The target is UPF0735 ACT domain-containing protein BN3661_02144, from Bacillota, and the binder is a 91-residue minibinder made of three helices behind a short leading segment.

Target sequence: MPELARFYVVEASALPEVFLRVAEAKEYLNNGQAQSSAEASRMAGISRSAFYKYKDAFFPYNDRTNSCIITMHMILRDRPGVLSQVIASLYQSGVNILTINQNIPVMGAAPVSISVRTDQGDFKLEDLLGALKEIDGVQSIENVSGA

Starting binder sequence: SNYPLPPAHEAYAQMEKYQPEFEEINKRLEDAVEDFLKRSGDKRKEKEANDMIDSFWEIVYSRIFSGEATAKEMVEKGRKFVKELREFLNQ

This is the structural model for those sequences.
């Protein structure tokens, strides 16, 4: 099979309409027009299921590589010590933790969103994500900031 | 180096096959919360139920994308979750 990139740069006008609706819902949340995913999805004319299907699959193009704020979405097992190990690993990597948001556990796991700032332009996000994925109890982790 | 075809390609194909079931589950979840709010006016419990739905969808798609679960398995879990949410709302 040919080797493919994980991500491609695509003109917004070429995207299926559902992706544009998801982008609208994300903007409603970002600018405060919506206070919840349920409200944002309704305003954008999509189901909440469709919103979650695509929300982390794409983001606005950023042709600068020096963004210092990185947001990660992860799924952690609902068990003592998992989040503390994630935080310890983040601390050891030298990033500045800005926010931590943990949602209610469902099906034995909880979604967690962590935003960090790095003061170094040579920071290797892929190495951090790799280390976090090795922690027992981290089911998944994705960078959702586009940096 | 080689970058293998992402697991998400297969995940999106599965999701397309089962999208009607996911939309049915979503409607049942949304309706349950709406009906609860109309009969009770309890906005605190409504918010907690919506947070549970948000967690549910985020976990569903994460498990499908990682290959931990198939879309078919998550449809089954979703139907169970509808029952669990209704039980939560009736407590």
């Amino acid at each position: 099979m040919p080797e493919l990139a994980r991500f491609y740069v695509v003109e917004a006008s070429a995207l299926p309409e559902v992706f544009l609706r998801v982008a609208e819902a994300k903007e409603y949340l970002n600018n405060g027009q919506a206070q919840s995913s349920a409200e944002a999805s309704r305003m954008a004319g999509i189901s909440r299921s469709a919103f979650y299907k695509y929300k982390d699959a794409f983001f606005p193009y950023n042709d600068r590589t020096n963004s210092c704020i990185i947001t990660m979405h992860m799924i952690l097992r609902d068990r003592p010590g998992v989040l503390s190990q994630v935080i310890a690993s983040l601390y050891q990597s030298g990033v500045n933790i800005l926010t931590i948001n943990q949602n209610i556990p469902v099906m034995g796991a909880a979604p967690v969103s962590i935003s960090v700032r790095t003061d170094q332009g040579d920071f290797k996000l892929e190495d951090l994500l790799g280390a976090l994925k090795e922690i027992d109890g981290v089911q998944s982790i994705e960078n959702v900031s586009g940096a | 180096s080689n970058y293998p075809l992402p697991p998400a390609h297969e995940a999106y194909a599965q999701m397309e096959k089962y999208q009607p079931e996911f939309e049915e589950i979503n409607k049942r979840l949304e309706d349950a919360v709406e009906d609860f709010l109309k009969r009770s006016g309890d906005k605190r419990k409504e918010k907690e139920a919506n947070d549970m739905i948000d967690s549910f969808w985020e976990i569903v798609y994460s498990r499908i994308f990682s290959g931990e679960a198939t879309a078919k398995e998550m449809v089954e879990k979703g139907r169970k979750f509808v029952k669990e949410l209704r039980e939560f709302l009736n407590q």

In the starting design, binder helices 1 and 2 do most of the work. Helix 1 runs from Tyr12, against the target's Tyr54, to Glu30, which forms a salt bridge with the target's Arg48. Helix 2 has a polar side, where Asp54 meets the target's Arg48, Ser37 and Tyr52, and a greasy side, where Ile59 packs among the target's Ile75, Val106, Met107, Ala109 and Pro111. Helix 3 adds a few contacts at the edge, and the segment ahead of Tyr12 makes no steady contact. The structures and the effects on binding described here are all computed, presumably reasonable guesses from a model rather than measurements.

The first round combines Pro4Phe/Pro6Ala/Asn26Asp. Pro4 and Pro6, in the leading segment, touch nothing steadily; Asn26, on helix 1, packs on the target's Ser49. The Pro4Phe/Pro6Ala/Asn26Asp variant looks, by prediction, like a better binder than the starting design, and becomes the reference. Phe4 now packs on the target's Phe7, Val9, Phe59 and Tyr61, Ala6 pairs backbone to backbone with Ala57, and Asp26 hydrogen-bonds to the backbone of Arg48 and Ser49. An aromatic side chain probably suits so greasy a patch, though the three mutations cannot be separated.

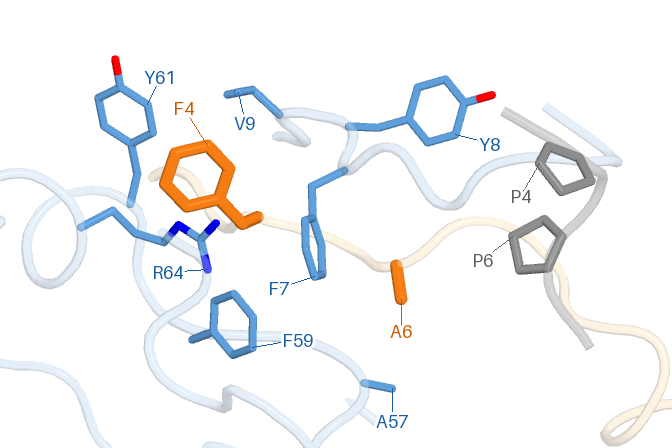
Pro4Phe and Pro6Ala near the target's Phe7, Val9, Ala57, Phe59 and Tyr61, with the old binder laid onto the new pose; old side chains are gray, new ones orange and target residues blue. These views use one predicted model apiece and draw its polar contacts as dashes; a bond that most other predictions lack is treated as absent in the text.

Next come Ser1Ala/Asn2Ser/Asp54Pro. Ser1 and Asn2 pair through their backbones with the target's Ala12 and Tyr61, and Asn2 also packs on Val9. Asp54, on helix 2, holds Arg48 by a salt bridge and hydrogen-bonds to Ser37 and Tyr52. In the presence of Ser1Ala/Asn2Ser/Asp54Pro, predicted binding to the target appears strongly diminished, so the reference stands. Ala1 and Ser2 keep their backbone pairing, but Pro54 merely grazes Ser37 and Tyr52. The likeliest loss is the negative charge facing Arg48.

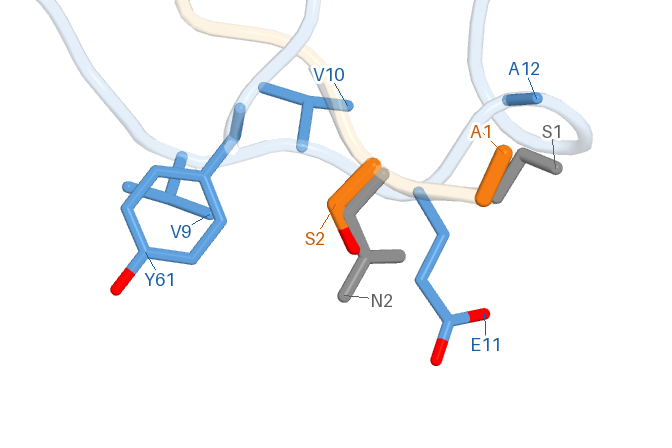
Ser1Ala and Asn2Ser beside the target's Val9, Ala12 and Tyr61.

The following round pairs Asp26Pro/Met52Ala. Asp26 hydrogen-bonds to the backbone of the target's Arg48 and Ser49, while Met52, on helix 2, packs on Ile104. Entry type: variant. Change: Asp26Pro/Met52Ala. Predicted verdict: strongly destabilizing for binding. The reference is kept. Pro26 still packs on Ser49 but has lost both hydrogen bonds, and Ala52 only skims Ile104 and Val106. Proline's side chain has no polar group and alanine's is much smaller than methionine's, so either mutation could plausibly contribute.

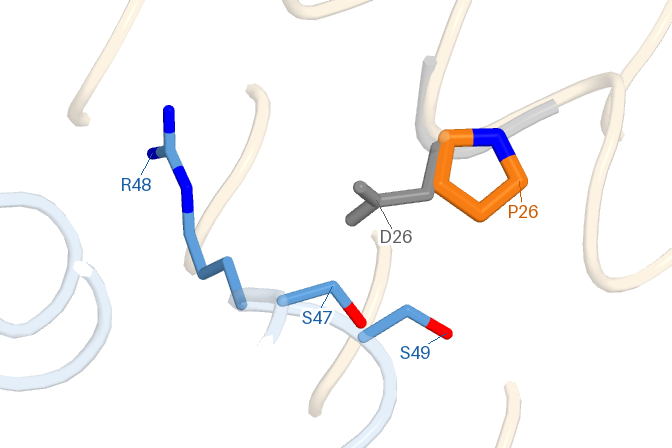
Asp26Pro near the target's Ser47, Arg48 and Ser49.

Phe4Asn/Glu58Leu is tried next. Phe4 sits in its greasy patch around the target's Phe7 and Phe59. Glu58, on helix 2, packs on Tyr52 and Pro111 and forms a salt bridge with Lys55, with the like-charged Asp56 close by. The Phe4Asn/Glu58Leu variant looks like a worse binder than the reference, according to the prediction, and is dropped. Asn4 makes no steady contact; Leu58 keeps its packing but not the salt bridge. Asparagine is probably too polar for Phe4's surroundings, though the share of each mutation is unknown.

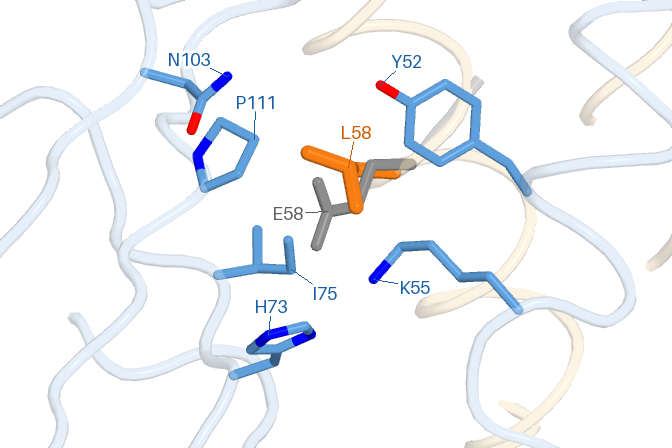
Glu58Leu among the target's Tyr52, Lys55 and Pro111.

One mutation stands alone in the next round: Asp54Glu, which keeps the charge and lengthens the side chain. In the reference, Asp54 bonds to the target's Ser37, Tyr52 and Arg48 and packs on Tyr52. In the presence of Asp54Glu, binding to the target appears greatly diminished in the model, and Asp54 stays. Glu54 retains the salt bridge and both hydrogen bonds, and even adds contacts at Ser36 and Ser37, but no longer packs on Tyr52. Charge alone evidently does not satisfy this position; the extra length may be what fits badly.

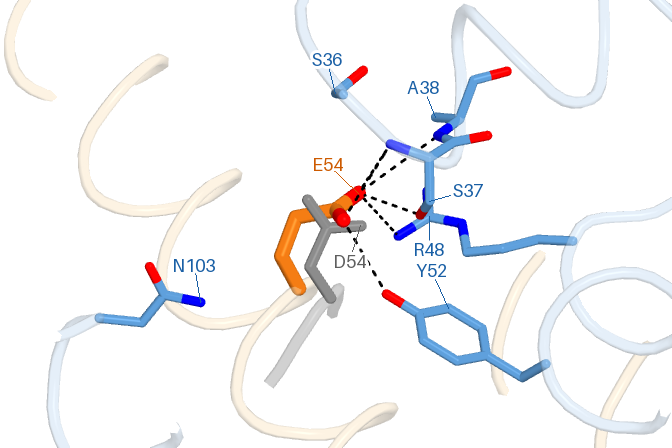
Asp54Glu facing the target's Ser36, Ser37, Arg48 and Tyr52.

Phe4Asn returns, now as Phe4Asn/Ile53Val/Arg63Tyr. Phe4 is still in its greasy patch, Ile53 packs on the target's Arg48, and Arg63 hydrogen-bonds to Gln139 and the backbone of Met107. Entry type: variant. Change: Phe4Asn/Ile53Val/Arg63Tyr. Predicted verdict: destabilizing for binding. The reference is unchanged. Asn4 again finds no steady partner and Val53 still packs on Arg48. Tyr63 gains packing on Ile75 and Gln139 but gives up the Met107 bond. The loss of Phe4's greasy contacts is a plausible cause, not an isolated one.

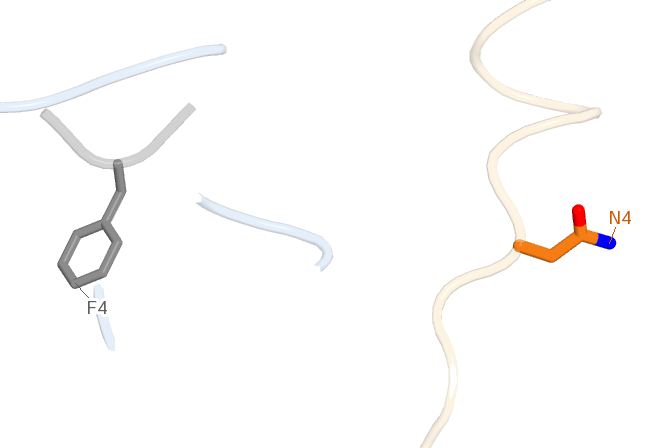
Phe4Asn, with the old binder laid onto the new pose and no target residue close enough to be drawn.

The next combination is Leu5Pro/Glu30Asp/Glu58Leu. Leu5 pairs through its backbone with the target's Tyr8 and packs on Val10, Leu15 and Phe19; Glu30 and Glu58 hold Arg48 and Lys55 by salt bridges. The Leu5Pro/Glu30Asp/Glu58Leu variant looks like a far worse binder than the reference, in the model's estimate, and is set aside. The binder moves in its predicted pose. Pro5 barely reaches Arg6, Asp30 keeps its salt bridge, and Leu58 again loses the one to Lys55. Trading a charge for grease opposite a lysine may contribute, alongside the disruption at position 5.

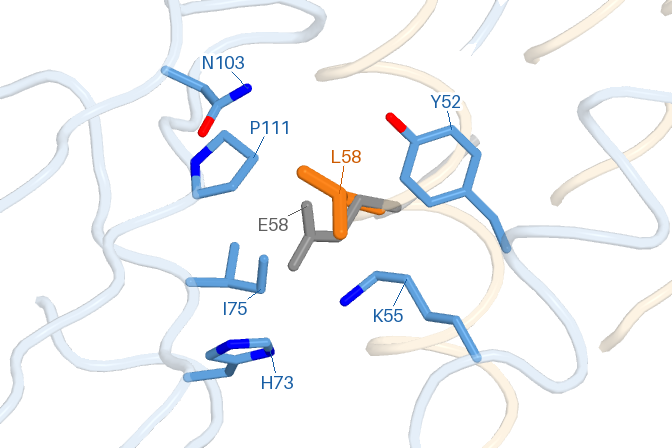
Glu58Leu near the target's Tyr52, Lys55 and Pro111 in the Leu5Pro/Glu30Asp/Glu58Leu variant.

Pro7Arg is tested by itself. Pro7, in the leading strand, packs on the target's Arg6 and Tyr8. In the presence of Pro7Arg, predicted binding to the target appears enhanced, and Arg7 joins the reference. It packs on Phe7 and Ala57, pairs with Ala57 through its backbone, and forms a salt bridge with Glu142. The contacts of Ser1 and Asn2 disappear, yet the prediction still improves. A positive charge near an acidic residue is the probable advantage.

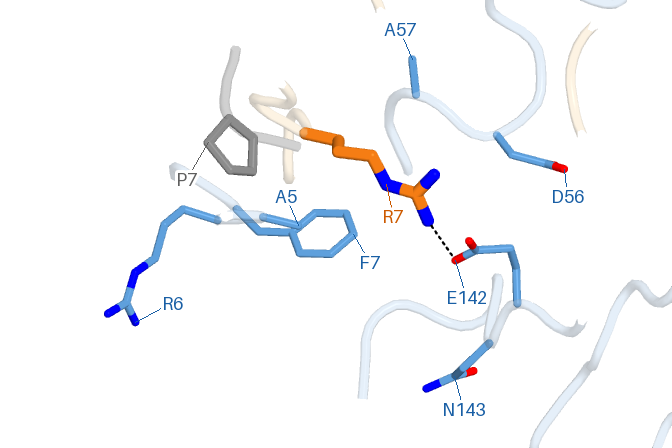
Pro7Arg near the target's Phe7, Ala57, Glu142 and Asn143.

Tyr3Lys is another single mutation. Tyr3 packs on the target's Val9, Glu11 and Tyr61 and pairs with Tyr61 through its backbone. Entry type: variant. Change: Tyr3Lys. Predicted verdict: destabilizing for binding. Tyr3 remains. Lys3 has no steady contact, the pose shifts, and Glu16 on helix 1 loses its salt bridge with the target's Lys53. Lysine lacks the aromatic ring that tyrosine lays against this patch, which probably matters more than any attraction to Glu11.

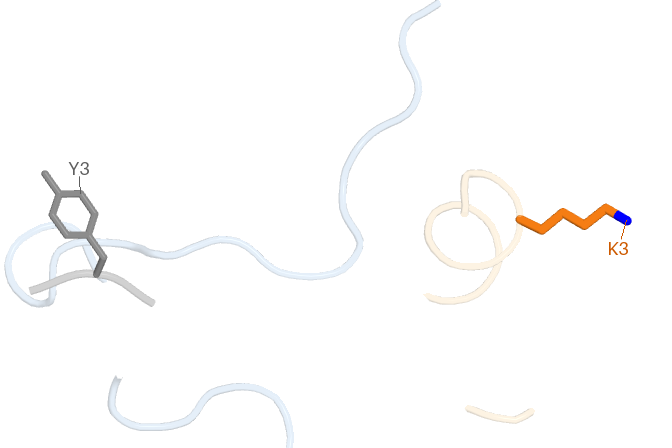
Tyr3Lys, with the old binder laid onto the new pose and no target residue close enough to be drawn.

Two helix 2 residues change in Met52Glu/Ser55Leu. Met52 packs on the target's Ile104 and Val106; Ser55 hydrogen-bonds to the backbone of Ile104 and packs on Ile104, Val106 and Pro111. The Met52Glu/Ser55Leu variant looks like a worse binder than the reference, as predicted, and is not carried forward. Glu52 scarcely meets Val106, and Leu55 packs only on Val106. A charge is likely unwelcome beside these greasy residues, and leucine cannot replace serine's hydrogen bond; the two effects are not separated.

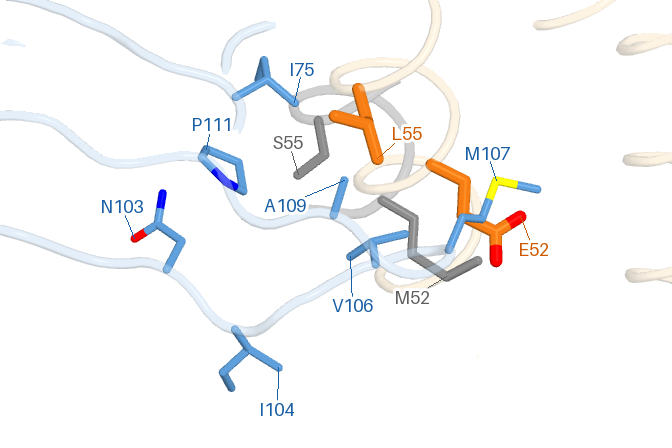
Met52Glu and Ser55Leu against the target's Ile104, Val106, Met107 and Pro111.

Ala6Lys/Ile59Val/Lys77Leu spans three regions. Ala6 pairs with the target's Tyr8 through its backbone, Ile59 fills the greasy patch from Ile75 to Pro111, and Lys77, on helix 3, lightly touches Met107. In the presence of Ala6Lys/Ile59Val/Lys77Leu, binding to the target appears severely diminished by prediction, and the reference holds. The pose shifts and Lys6 loses its pairing. Val59 keeps all its partners but Val106, while Leu77 packs more firmly on Met107. Valine's smaller size may cost something, but the contacts do not show which mutation dominates.

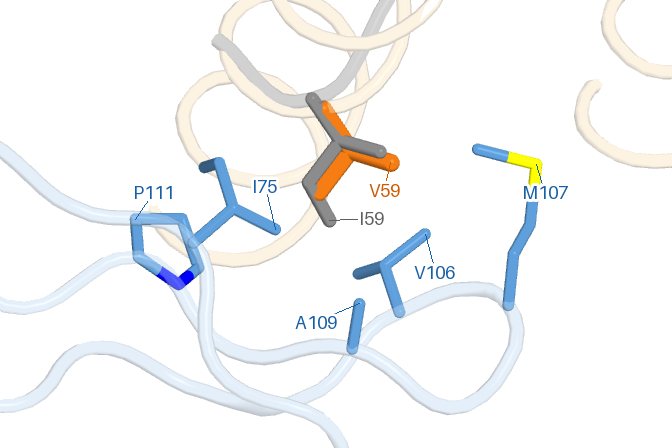
Ile59Val among the target's Ile75, Val106, Met107, Ala109 and Pro111.

Phe4Trp/Ala8Gln follows. In the current reference, Phe4 packs on the target's Ala12, Leu15, Phe58, Phe59 and Pro60, and Ala8 pairs with Arg6 through its backbone and packs on Tyr8. Entry type: variant. Change: Phe4Trp/Ala8Gln. Predicted verdict: destabilizing for binding. Neither mutation is kept. The pose shifts, leaving Trp4 packed only on Arg6 and Gln8 without a steady partner. Tryptophan is aromatic too, so its greater bulk may be the difficulty, although Ala8Gln could share the blame.

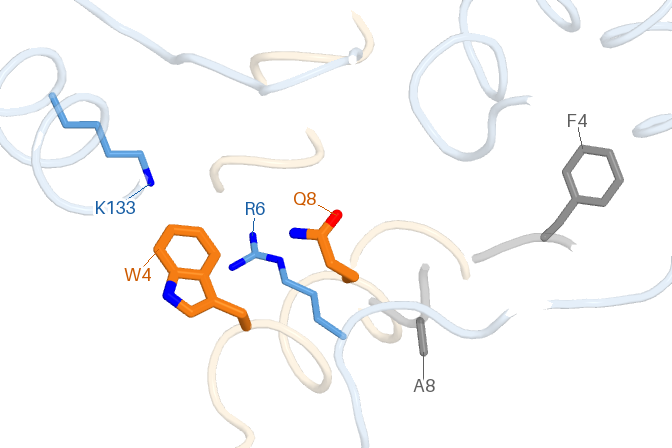
Phe4Trp and Ala8Gln near the target's Arg6 and Lys133, with the old binder laid onto the new pose.

The next pair, Gln19Asn/Ile53Leu, is conservative. Gln19, on helix 1, hydrogen-bonds to the target's Lys53, and Ile53 packs on Arg48. The Gln19Asn/Ile53Leu variant looks like a better binder than the reference, in prediction, and takes its place. Asn19 and Leu53 keep the same contacts as their predecessors. Glu58 gains packing on Lys55, while Asp26 loses its bond to the backbone of Arg48. These small changes do not clearly explain the gain.

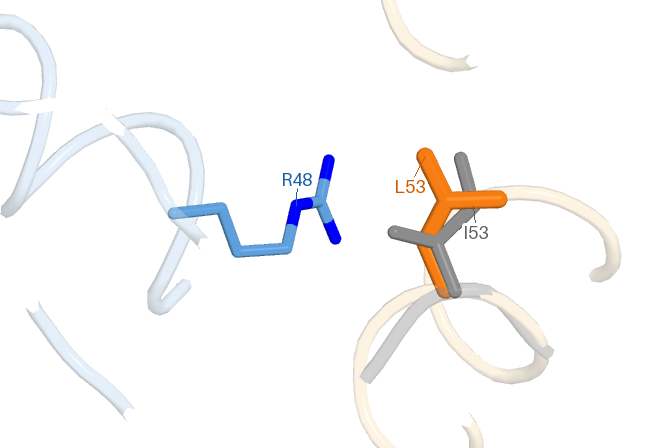
Ile53Leu against the target's Arg48.

Leu5Pro comes back in Leu5Pro/Ser62Gly. Leu5 now packs on the target's Phe7 and Tyr61 and pairs with Phe59 through its backbone; Ser62, on helix 2, packs on Ile75. In the presence of Leu5Pro/Ser62Gly, modelled binding to the target appears diminished, and the reference is retained. Pro5 has no steady contact, Gly62 hydrogen-bonds to Ser140 through its backbone, and the leading strand resettles against different residues. Proline is smaller than leucine and has no backbone N–H, a probable handicap in a paired strand.

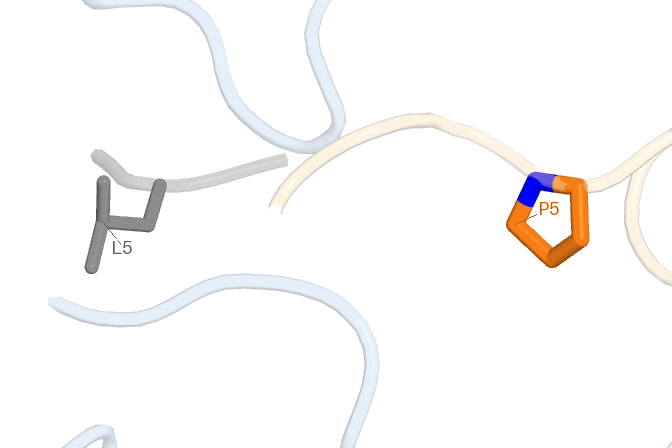
Leu5Pro, with the old binder laid onto the new pose and no target residue close enough to be drawn.

Glu16Asp/Glu68Val alters two acidic residues. Glu16, on helix 1, has a salt bridge with the target's Lys53 and a hydrogen bond to Tyr54; Glu68, in a loop, only brushes Gln139. Entry type: variant. Change: Glu16Asp/Glu68Val. Predicted verdict: stabilizing for binding. Both mutations enter the reference. Asp16 keeps both bonds, so the shorter acid still serves, and Val68 touches Gln139 as lightly as before. Lys77 loses its packing on Met107. The contacts offer no explanation for the improvement.

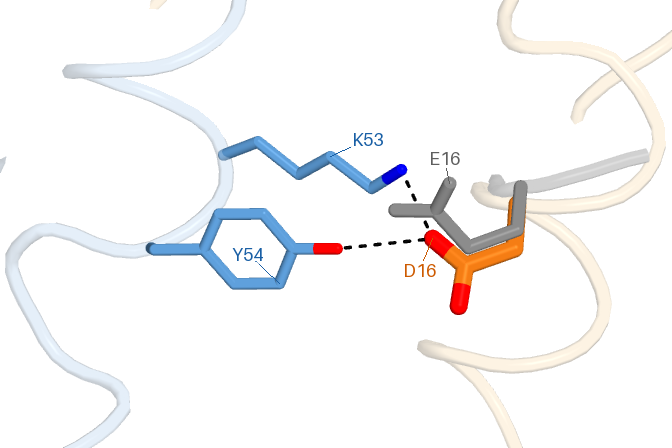
Glu16Asp beside the target's Lys53 and Tyr54.

Phe22His/Phe65Gln replaces two aromatic residues. Phe22, on helix 1, hardly meets the target's Ser49, whereas Phe65, near the end of helix 2, packs on Glu142. The Phe22His/Phe65Gln variant looks like a worse binder than the reference, on the model's evidence, and goes no further. His22 is as marginal as Phe22 was, and Gln65 has only a faint contact with Glu142. Losing the broad phenylalanine surface at position 65 is a possible cause, but Phe22His is not excluded.

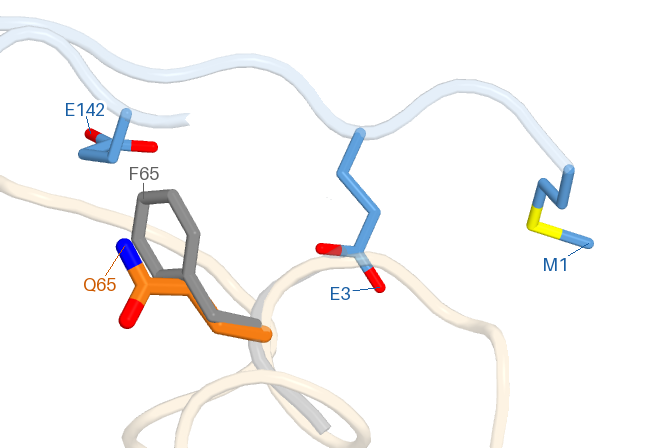
Phe65Gln near the target's Met1, Glu3 and Glu142.

Tyr12Asp/Ile59Met touches both main helices. Tyr12 packs on the target's Tyr54 and Ala57, and Ile59 on Ile75, Val106, Met107, Ala109 and Pro111. In the presence of Tyr12Asp/Ile59Met, binding to the target appears diminished, again as a prediction, and the reference remains. Asp12 has no steady contact, Met59 keeps only Met107 and Pro111, and Asp16 loses its bond to Tyr54. A small charged side chain probably cannot replace tyrosine's packing, and the reduced contacts of Met59 may add to the loss.

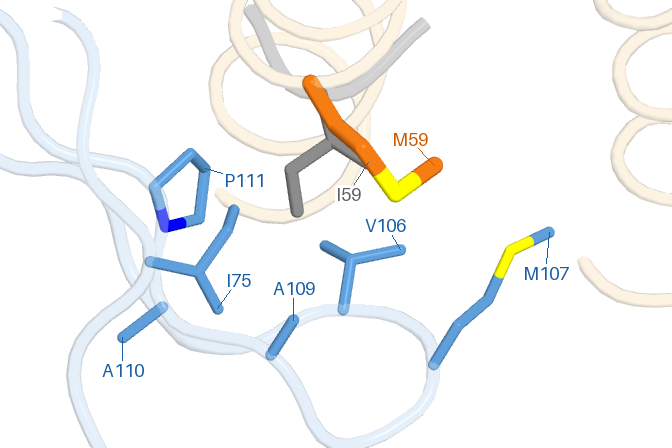
Ile59Met among the target's Ile75, Val106, Met107, Ala109 and Pro111.

Leu53Asp/Glu58Ile changes neighbouring parts of helix 2. Leu53 packs on the target's Arg48, and Glu58 packs on Tyr52, Lys55 and Pro111 while holding Lys55 by a salt bridge. Entry type: variant. Change: Leu53Asp/Glu58Ile. Predicted verdict: strongly destabilizing for binding. The reference survives. The model no longer places the binder reliably, so no new contacts can be read. Isoleucine cannot supply the charge that Glu58 offers Lys55, a likely but unproven part of the loss.

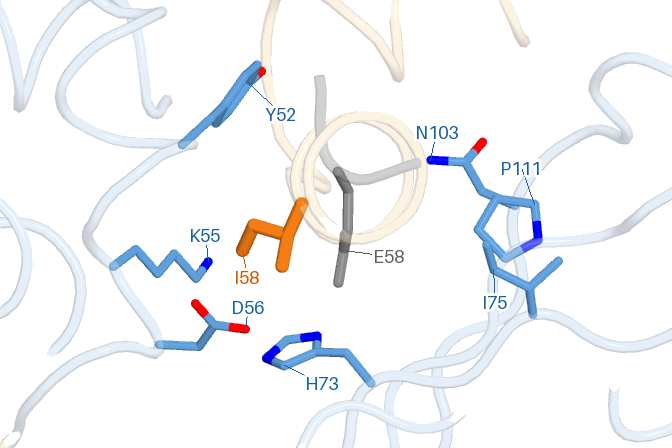
Glu58Ile near the target's Tyr52, Lys55, Asp56 and Pro111.

That was the last round. The best design is the reference set by Glu16Asp/Glu68Val, which also carries Pro4Phe, Pro6Ala, Pro7Arg, Gln19Asn, Asn26Asp and Ile53Leu. It is predicted to bind far better than the starting design, in a confidently modelled pose.

Final binder sequence: SNYFLARAHEAYAQMDKYNPEFEEIDKRLEDAVEDFLKRSGDKRKEKEANDMLDSFWEIVYSRIFSGVATAKEMVEKGRKFVKELREFLNQ

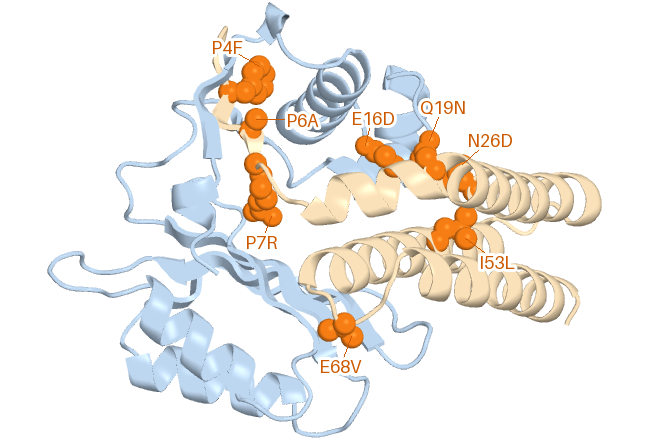
The whole final complex, with the target pale blue, the binder pale orange and the side chains that differ from the start shown as orange spheres.

The predictions favor a binder that pairs a leading strand with the target's edge and sets two helices against its surface. In the strand, they favor aromatic residues at positions 3 and 4: Tyr3Lys fails alone, and Asn or Trp at position 4 fails in company. Leucine suits position 5, where proline appears in two losing combinations. Arginine at position 7 is favored by a single-mutation test; its predicted partner shifts from Glu142 to the backbone of Asn143 in the final model, so the exact contact is uncertain.

On the helices, acids belong opposite the target's basic residues: Asp16 near Lys53, Glu30 and Asp54 near Arg48, Glu58 near Lys55. Position 54 is exacting, since even glutamate is predicted to be much worse. Greasy replacements at position 58 lose every time, though never alone. Met52 and Ile59 should stay greasy and well fitted around Ile104, Val106 and Met107; alanine or glutamate at 52, and valine or methionine at 59, appear only in losing combinations. Leucine at 53 belongs to a winning pair, while aspartate there belongs to a losing one. What to avoid, then, is proline at strand position 5 or at helix positions 26 and 54, charge within the greasy patches, and the assumption that keeping a contact keeps the predicted affinity.